User: The target is a HotDog domain-containing protein from Eurotiales: MPQSSAYEESRPSRTMHPTASSVHMAIGSLSGPTMIPTDPYFFVKSDETCHLIGMCYVGSNLCGHPGFVHGGLLFTLFDDAFARCASNVFSSRIGMTANLDISFRNPSSPDRVYIYRSEVVKKEGRKAWIAGEIRCLNPFTTEEMLRRQESTNAEVSVEENQGTLVAEAKALFVEPRDVTSMVPLYPKVKTS
The starting minibinder is: MKEEKIKAVEDAMKVYIKLLREIEKNNPGDPPPPPGSPDYYIERILARKLQMLRLIKRILKSS

Structure prediction before any mutation:
């Protein structure tokens, strides 16, 4: 398997215009101690798949039915992650959601770390097809977290696979023909 | 650089570990902290942030 590409870390608070981030639903409006209390982490590969890993903590004030994270929140995480993937395969770095189809697989607990993955499956001209999944990670107690700090950590794929697959999605993103009045929101992945 | 990003994550982890240990020191009961107290909610958020930072560190080291 080629080892030519690596993940580039991206933090929205450092890479987005402050005006855009403050009104952005995923990065601004949903930010808060009981919602998404921290700036999400993103890692994006520099190859044509633009494989993305996103992580955030989802708090208790993002539920639909009591005890379950609202499906619309999961939709918002997909749409944001997919837009970041799409932006890296269009020369304008702007892609708009044309379709987003989500399948909810298992219950989504609040107060958990969520890890989500997306990648460009196919690109043709101004169209990019993107797919992804979201998993809810198992929580650790404070004692467990402090103890694990002193030991070799498991690989991300192991902890991720032990989590619950809560949703999968597919999307079509389209690069607009006229982008002269638009501002790219997401950082360009290095191609070195 | 990759090493600079890993160091930044490790430094953040040290801060969260210190805060969690301080909460433990200030709440010696069982369960510490008491459910419903401010430290109860802070502890939960800090533990999840630490869990996330550990995974981030693994990604950075493997890439």
């Amino acid at each position: 398997m080629p080892q030519s590409s690596a993940y580039e870390e991206s933090r929205p608070s450092r890479t987005m215009h402050p005006t855009a981030s403050s009104v952005h639903m995923a990065i601004g409006s949903l930010s808060g101690p009981t919602m998404i209390p921290t700036d999400p982490y993103f890692f994006v590969k520099s190859d044509e798949t633009c494989h993305l890993i996103g992580m955030c903590y989802v708090g208790s004030n993002l539920c639909g039915h009591p005890g379950f994270v609202h499906g619309g929140l999961l939709f918002t995480l997909f749409d944001d992650a997919f837009a970041r993937c799409a932006s890296n395969v269009f020369s304008s770095r702007i892609g708009m959601t044309a379709n987003l189809d989500i399948s909810f697989r298992n219950p989504s607990s609040p107060d958990r770390v969520y890890i989500y993955r997306s990648e460009v499956v196919k690109k043709e001209g101004r169209k990019a097809w993107i797919a992804g999944e979201i998993r809810c990670l198992n929580p650790f107690t404070t004692e467990e977290m402090l103890r694990r700090q002193e030991s070799t950590n498991a690989e991300v794929s192991v902890e991720e696979n032990q989590g619950t697959l809560v949703a999968e999605a597919k999307a079509l993103f389209v690069e607009p023909r006229d982008v002269t009045s638009m501002v790219p929101l997401y950082p360009k992945v290095k191609t070195s | 650089m990759k090493e600079e990003k890993i160091k930044a994550v490790e430094d953040a982890m040290k801060v969260y570990i210190k805060l969690l240990r301080e909460i433990e020191k200030n709440n010696p009961g069982d369960p510490p902290p008491p459910p419903g107290s401010p430290d109860y909610y802070i502890e939960r958020i800090l533990a999840r942030k630490l869990q996330m930072l550990r995974l981030i560190k693994r990604i950075l080291k493997s890439s």
How does it sit?

Expert: Its second helix supplies most of the interface, laying Met52, Leu55, Ile56 and Ile59 across a hydrophobic patch that includes target Tyr41, Phe43, Met55 and Val156. Its first helix rests Ile17, Leu20 and Arg21 against target Leu146. All structures and binding effects here are computed predictions, not measurements.

User: Is it true that I17F+E24K would leave binding unaffected?

Expert: No, predicted binding rises sharply, and this becomes the working design. On the first helix, Ile17 meets only target Leu146, whereas the larger phenylalanine also reaches Met145 and Gln149. Binder Glu24 only grazes the surface, while lysine forms a salt bridge with target Glu143. Either mutation could account for the gain.

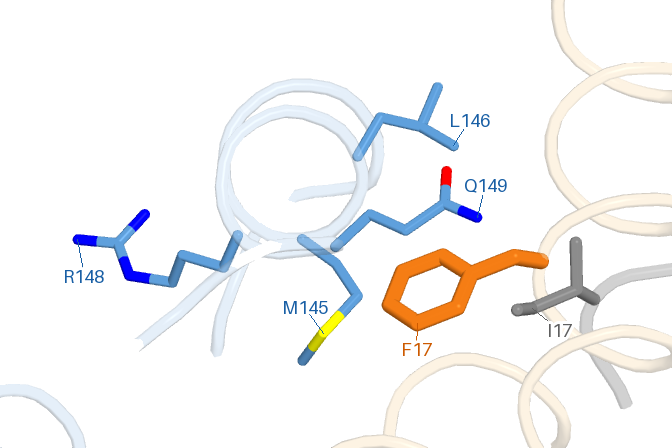
I17F beside target Met145, Leu146 and Gln149, with the old side chain gray, the new one orange and target residues blue. These views use one predicted model apiece and draw its polar contacts as dashes; only those that persist from model to model count as bonds in the text.

User: Does R44I weaken or strengthen the grip?

Expert: It weakens the predicted grip. Binder Arg44, on the second helix, has no lasting target contact, while isoleucine leans on target Tyr57. Elsewhere, binder Lys5 loses its salt bridge to target Glu9, which may contribute.

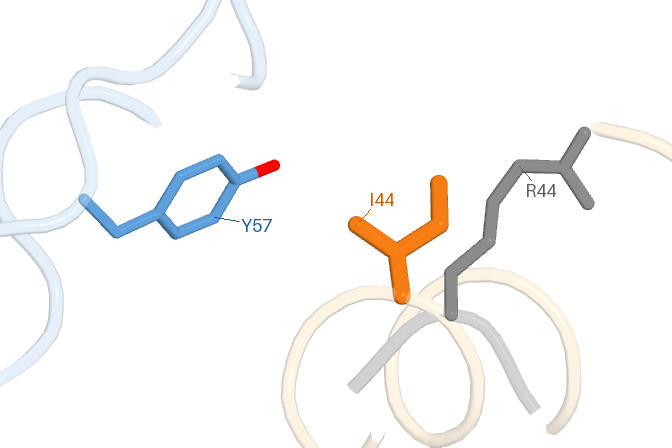
R44I beside target Tyr57.

User: Should I expect I45H to leave binding intact, or change it?

Expert: Expect a large change for the worse. Binder Ile45 has no steady partner on the target, while the more polar histidine meets target Pro37 and Tyr57. Those added contacts don't explain the loss.

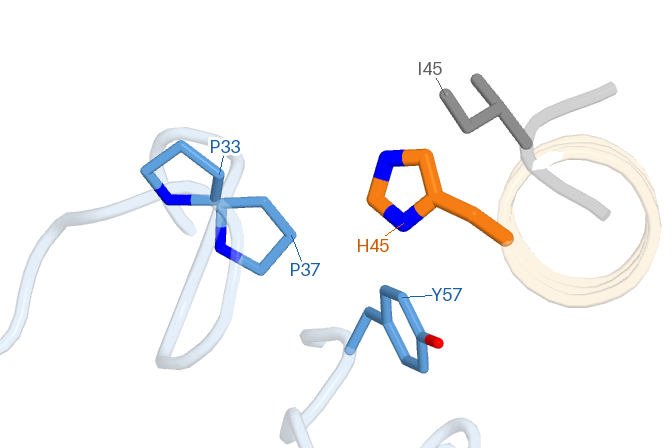
I45H with target Pro33, Pro37 and Tyr57.

User: Would F17K leave binding unaffected?

Expert: No, predicted binding drops steeply. Lysine keeps target Leu146 but loses the ring's contacts with Met145 and Gln149, and binder Arg21 loses its hydrogen bond to that glutamine. A flexible, charged side chain probably covers this largely nonpolar patch poorly.

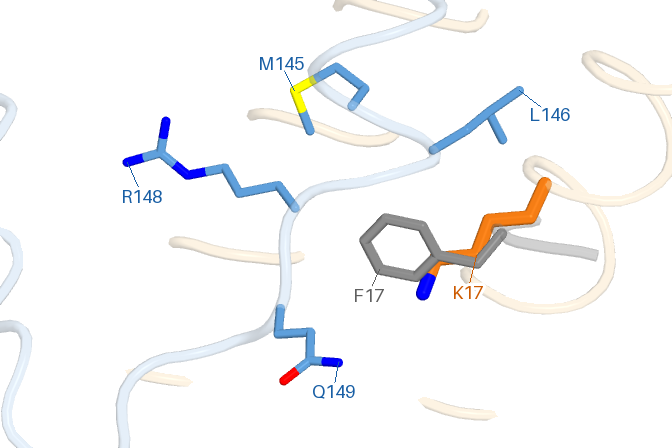
F17K with target Met145, Leu146 and Gln149.

User: Does R54Q+R58A loosen or tighten the hold?

Expert: It loosens the modelled hold. On the second helix, Arg54 and Arg58 form salt bridges with target Glu159 and Glu160, respectively. Glutamine instead hydrogen-bonds to target Arg148, and alanine touches target Ala154. Losing the charge pairs probably hurts, though this round cannot separate the mutations.

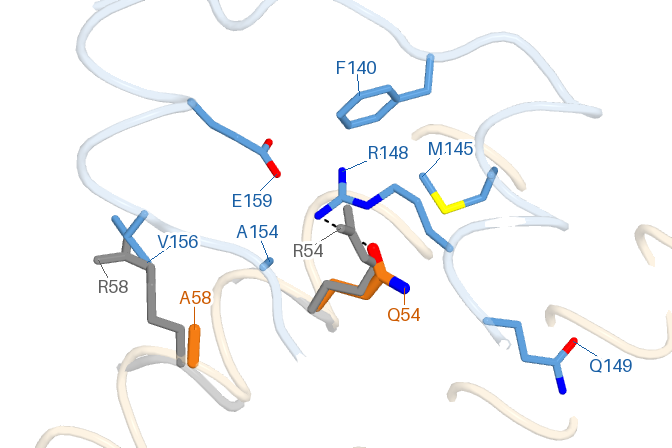
R54Q+R58A with target Arg148, Ala154, Val156 and Glu159.

User: Should I expect A47L to change binding?

Expert: Yes, predicted binding improves greatly, and A47L joins the working design. Ala47, on the second helix, only brushes target Phe140 and Met145, whereas leucine settles against target Thr141 and Met145. The longer hydrophobic side chain plausibly fills space that alanine leaves open.

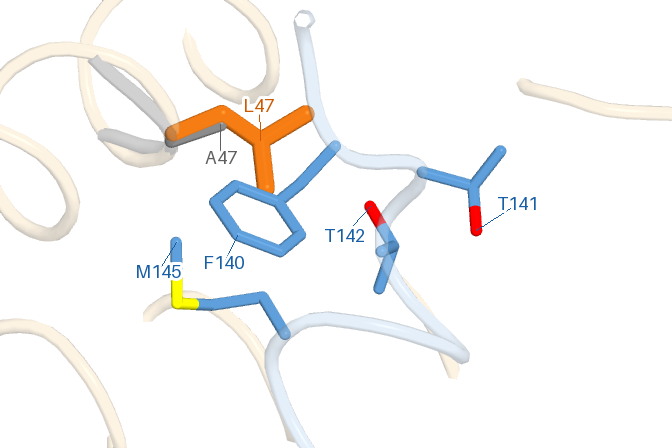
A47L with target Phe140, Thr141, Thr142 and Met145.

User: Is it true that R54Q+I59F would leave binding unaffected?

Expert: No, predicted binding drops. Binder Gln54 hydrogen-bonds to target Arg148 but gives up arginine's links to Ser151 and Glu159. At binder position 59, phenylalanine keeps target Phe43 and Ile53, loses Tyr7 and adds Met55, Ile115 and Val156. Either mutation could be responsible.

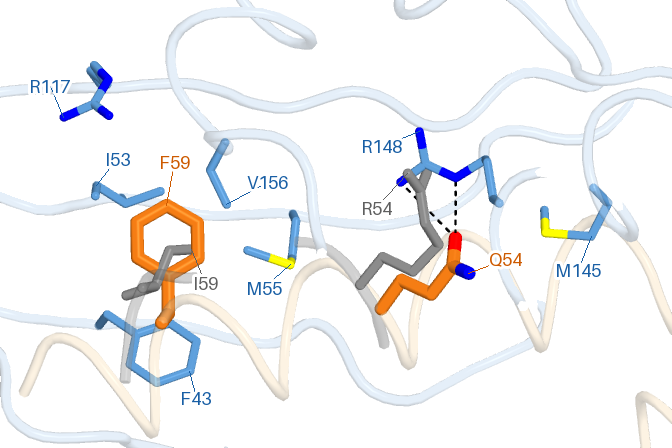
R54Q+I59F with target Phe43, Ile53, Met55 and Arg148.

User: With Leu47 in the binder, does I45H weaken or strengthen the grip?

Expert: Neither, the predicted grip is essentially unchanged. Both isoleucine and histidine now lack steady target contact. The earlier penalty therefore seems to depend on the surrounding design.

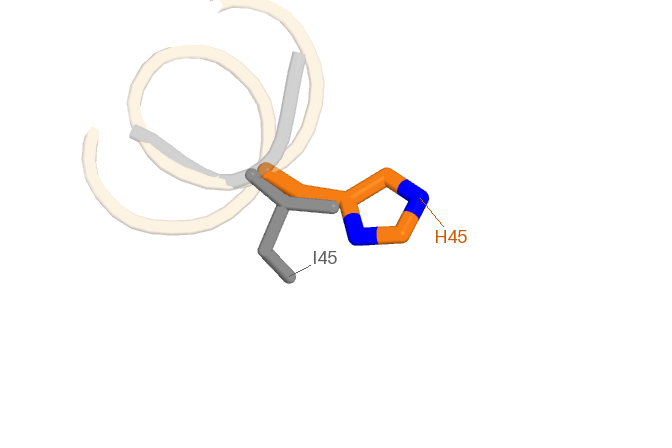
I45H, with no target residue near enough to draw.

User: Should I expect M52L+R54Q to leave binding intact?

Expert: No, expect it to worsen. Binder Met52 lies against target Tyr41, Met55, Cys56 and Val113, of which leucine retains only Val113. Binder Gln54 again lacks arginine's bonds to target Ser151 and Glu159. Both losses are plausible causes.

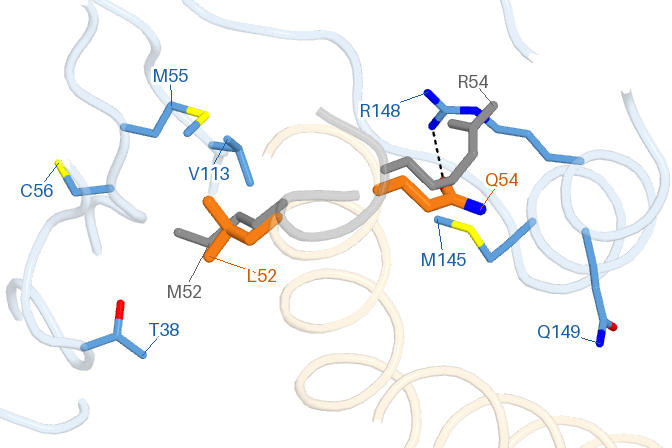
M52L+R54Q with target Met55, Cys56, Val113 and Arg148.

User: Would binding be unaffected by F17Q+E43N?

Expert: No, computed binding falls sharply. Binder position 43, on the second helix, hydrogen-bonds to target Thr142 either way. Binder Gln17 keeps target Leu146 but loses Met145 and Gln149. The resemblance to F17K points toward the missing ring, although E43N may contribute.

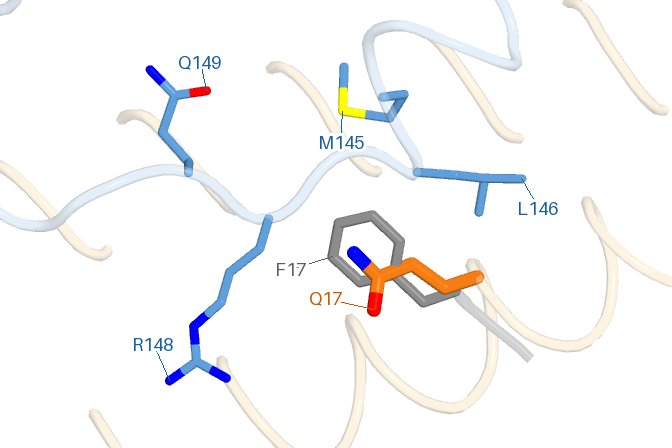
F17Q with target Met145, Leu146 and Gln149.

User: Does M52L alone weaken or strengthen the grip?

Expert: Neither, the modelled grip is about the same. Leucine, also hydrophobic, keeps target Met55 and Val113 while losing Tyr41 and Cys56. This suggests that R54Q drives the decline when the two are combined. The working design keeps Met52.

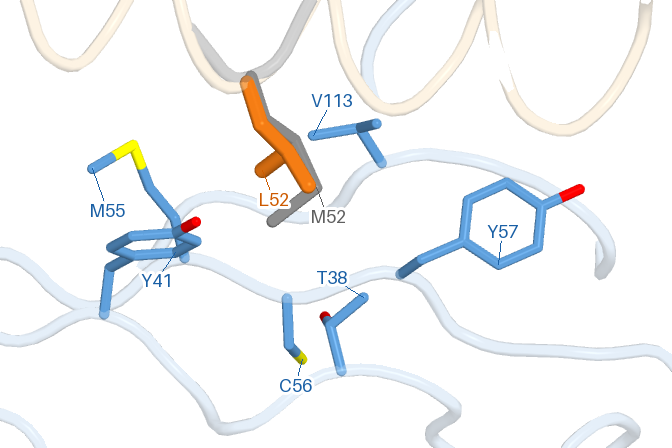
M52L with target Tyr41, Met55, Cys56 and Val113.

User: Should I expect I56A to leave binding intact, or change it?

Expert: Expect it to stay intact. On the second helix, alanine still touches target Tyr41 and Phe43, as isoleucine does, so the extra bulk appears dispensable.

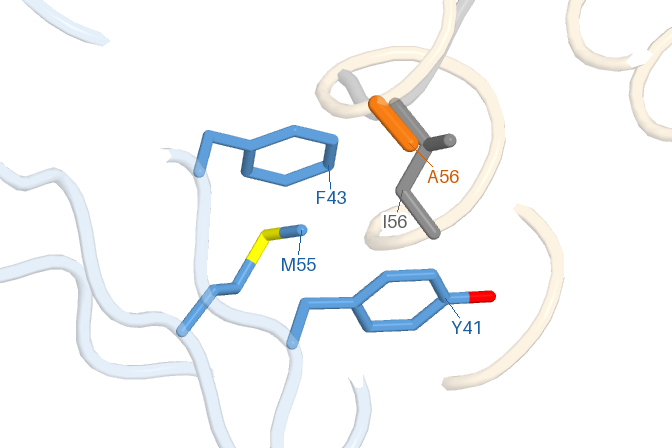
I56A with target Tyr41, Phe43 and Met55.

User: Is it true that K5R would leave binding unaffected?

Expert: Yes, predicted binding is essentially unaffected. Early in the first helix, either positive side chain forms a salt bridge with target Glu9. Arginine also approaches the like-charged target Arg11, at no apparent net cost.

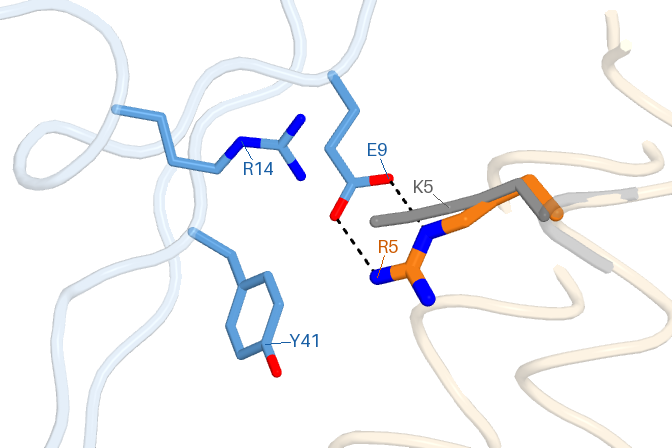
K5R with target Glu9, Arg14 and Tyr41.

User: Does K24Y loosen or tighten the hold?

Expert: It greatly loosens the predicted hold. In the current working design, Lys24 only skims target Thr142, Glu143 and Leu146. Tyrosine hydrogen-bonds to that threonine and presses on the leucine, but binder Leu20 loses both partners and binder Arg21 loses the leucine. The bulky ring may displace more useful packing by its neighbours.

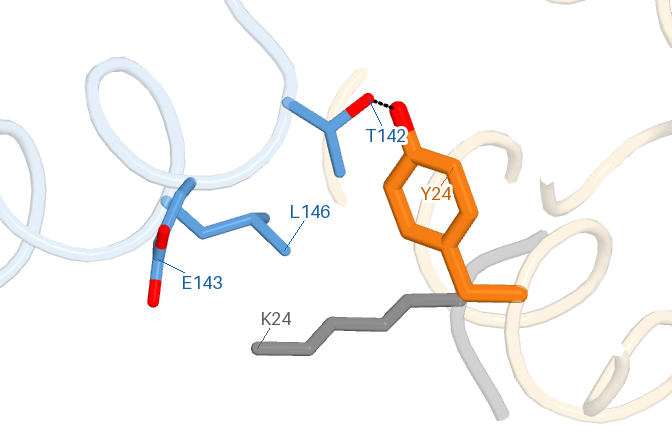
K24Y with target Thr142, Glu143 and Leu146.

User: Should I expect I45H+I56A to preserve binding, or change it?

Expert: Expect binding to be preserved. Binder position 45 still has no steady target contact, and position 56 still meets target Tyr41 and Phe43. This matches each mutation's separate result on this working design.

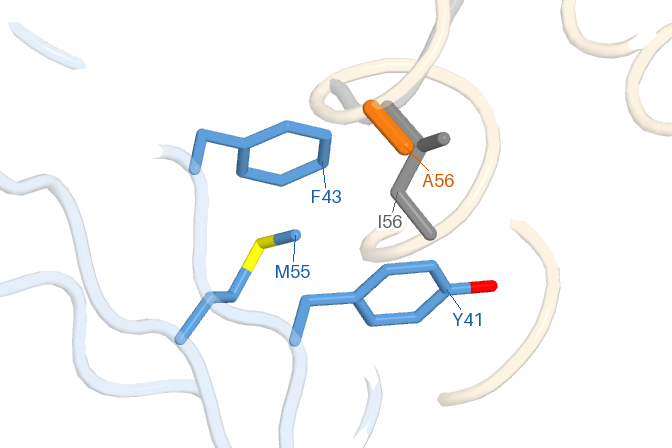
I56A beside target Tyr41, Phe43 and Met55.

User: Would R54E leave binding unaffected?

Expert: No, predicted binding drops. Binder Arg54 sits near the like-charged target Arg148, and glutamate turns that into a salt bridge. However, it gives up the bonds to target Ser151 and Glu159 and the packing against Met145 and Val156. Arginine's wider network seems worth more than the new charge pair.

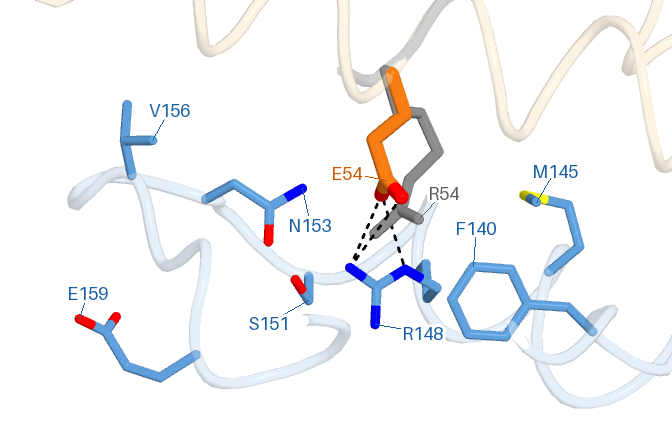
R54E with target Met145, Arg148, Ser151, Val156 and Glu159.

User: Does L60I weaken or strengthen the grip?

Expert: Neither, the computed grip is essentially unchanged. Near the end of the second helix, Leu60 rests on target Phe43, which isoleucine scarcely reaches. That contact appears to matter little.

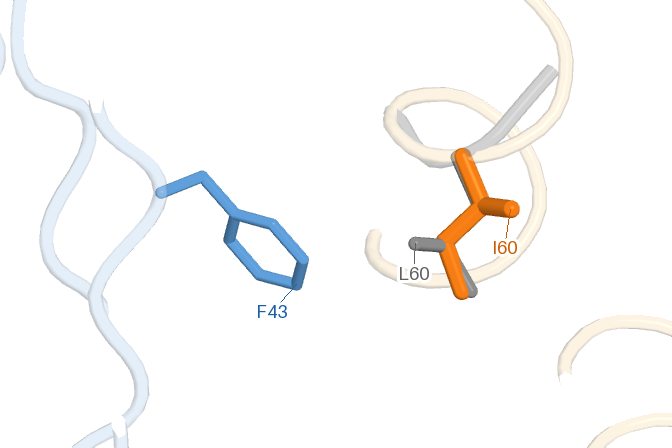
L60I beside target Phe43.

User: Which design comes out best overall?

Expert: The one carrying I17F+E24K+A47L, predicted to bind far better than the start, with a confidently modelled interface. Its sequence is: MKEEKIKAVEDAMKVYFKLLREIKKNNPGDPPPPPGSPDYYIERILLRKLQMLRLIKRILKSS

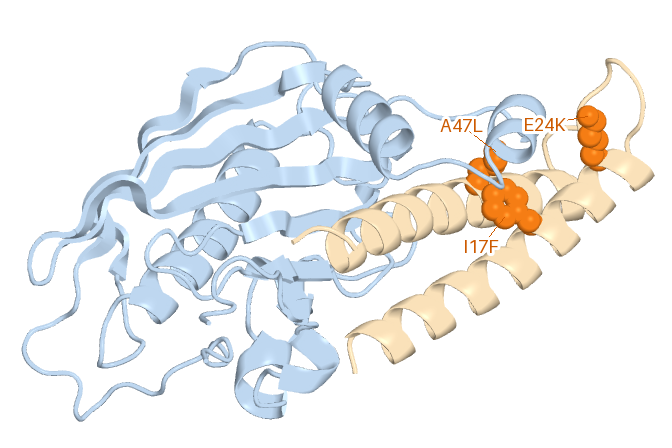
The whole final complex, with the target pale blue, the binder pale orange and side chains that differ from the start as orange spheres.

User: What does this target want from a binder?

Expert: The predictions favor hydrophobic cover around target Met145 and Leu146, supplied by the binder's aromatic Phe17 and aliphatic Leu20 and Leu47. They also favor arginine at binder position 54, reaching target Ser151 and Glu159. Binder Arg58 pairs with target Glu160, though its separate value is untested.

Binder positions 52, 55, 56 and 59 cover the patch around target Tyr41, Phe43 and Met55 with nonpolar side chains. There is some latitude here, since M52L, I56A and the nearby L60I are each tolerated.

The predictions argue against lysine, and probably glutamine, at binder position 17, tyrosine at 24, isoleucine at 44, and glutamate or probably glutamine at 54. Histidine at 45 is neutral at best. Above all, they favor adding contacts that preserve the existing packing and charge pairs.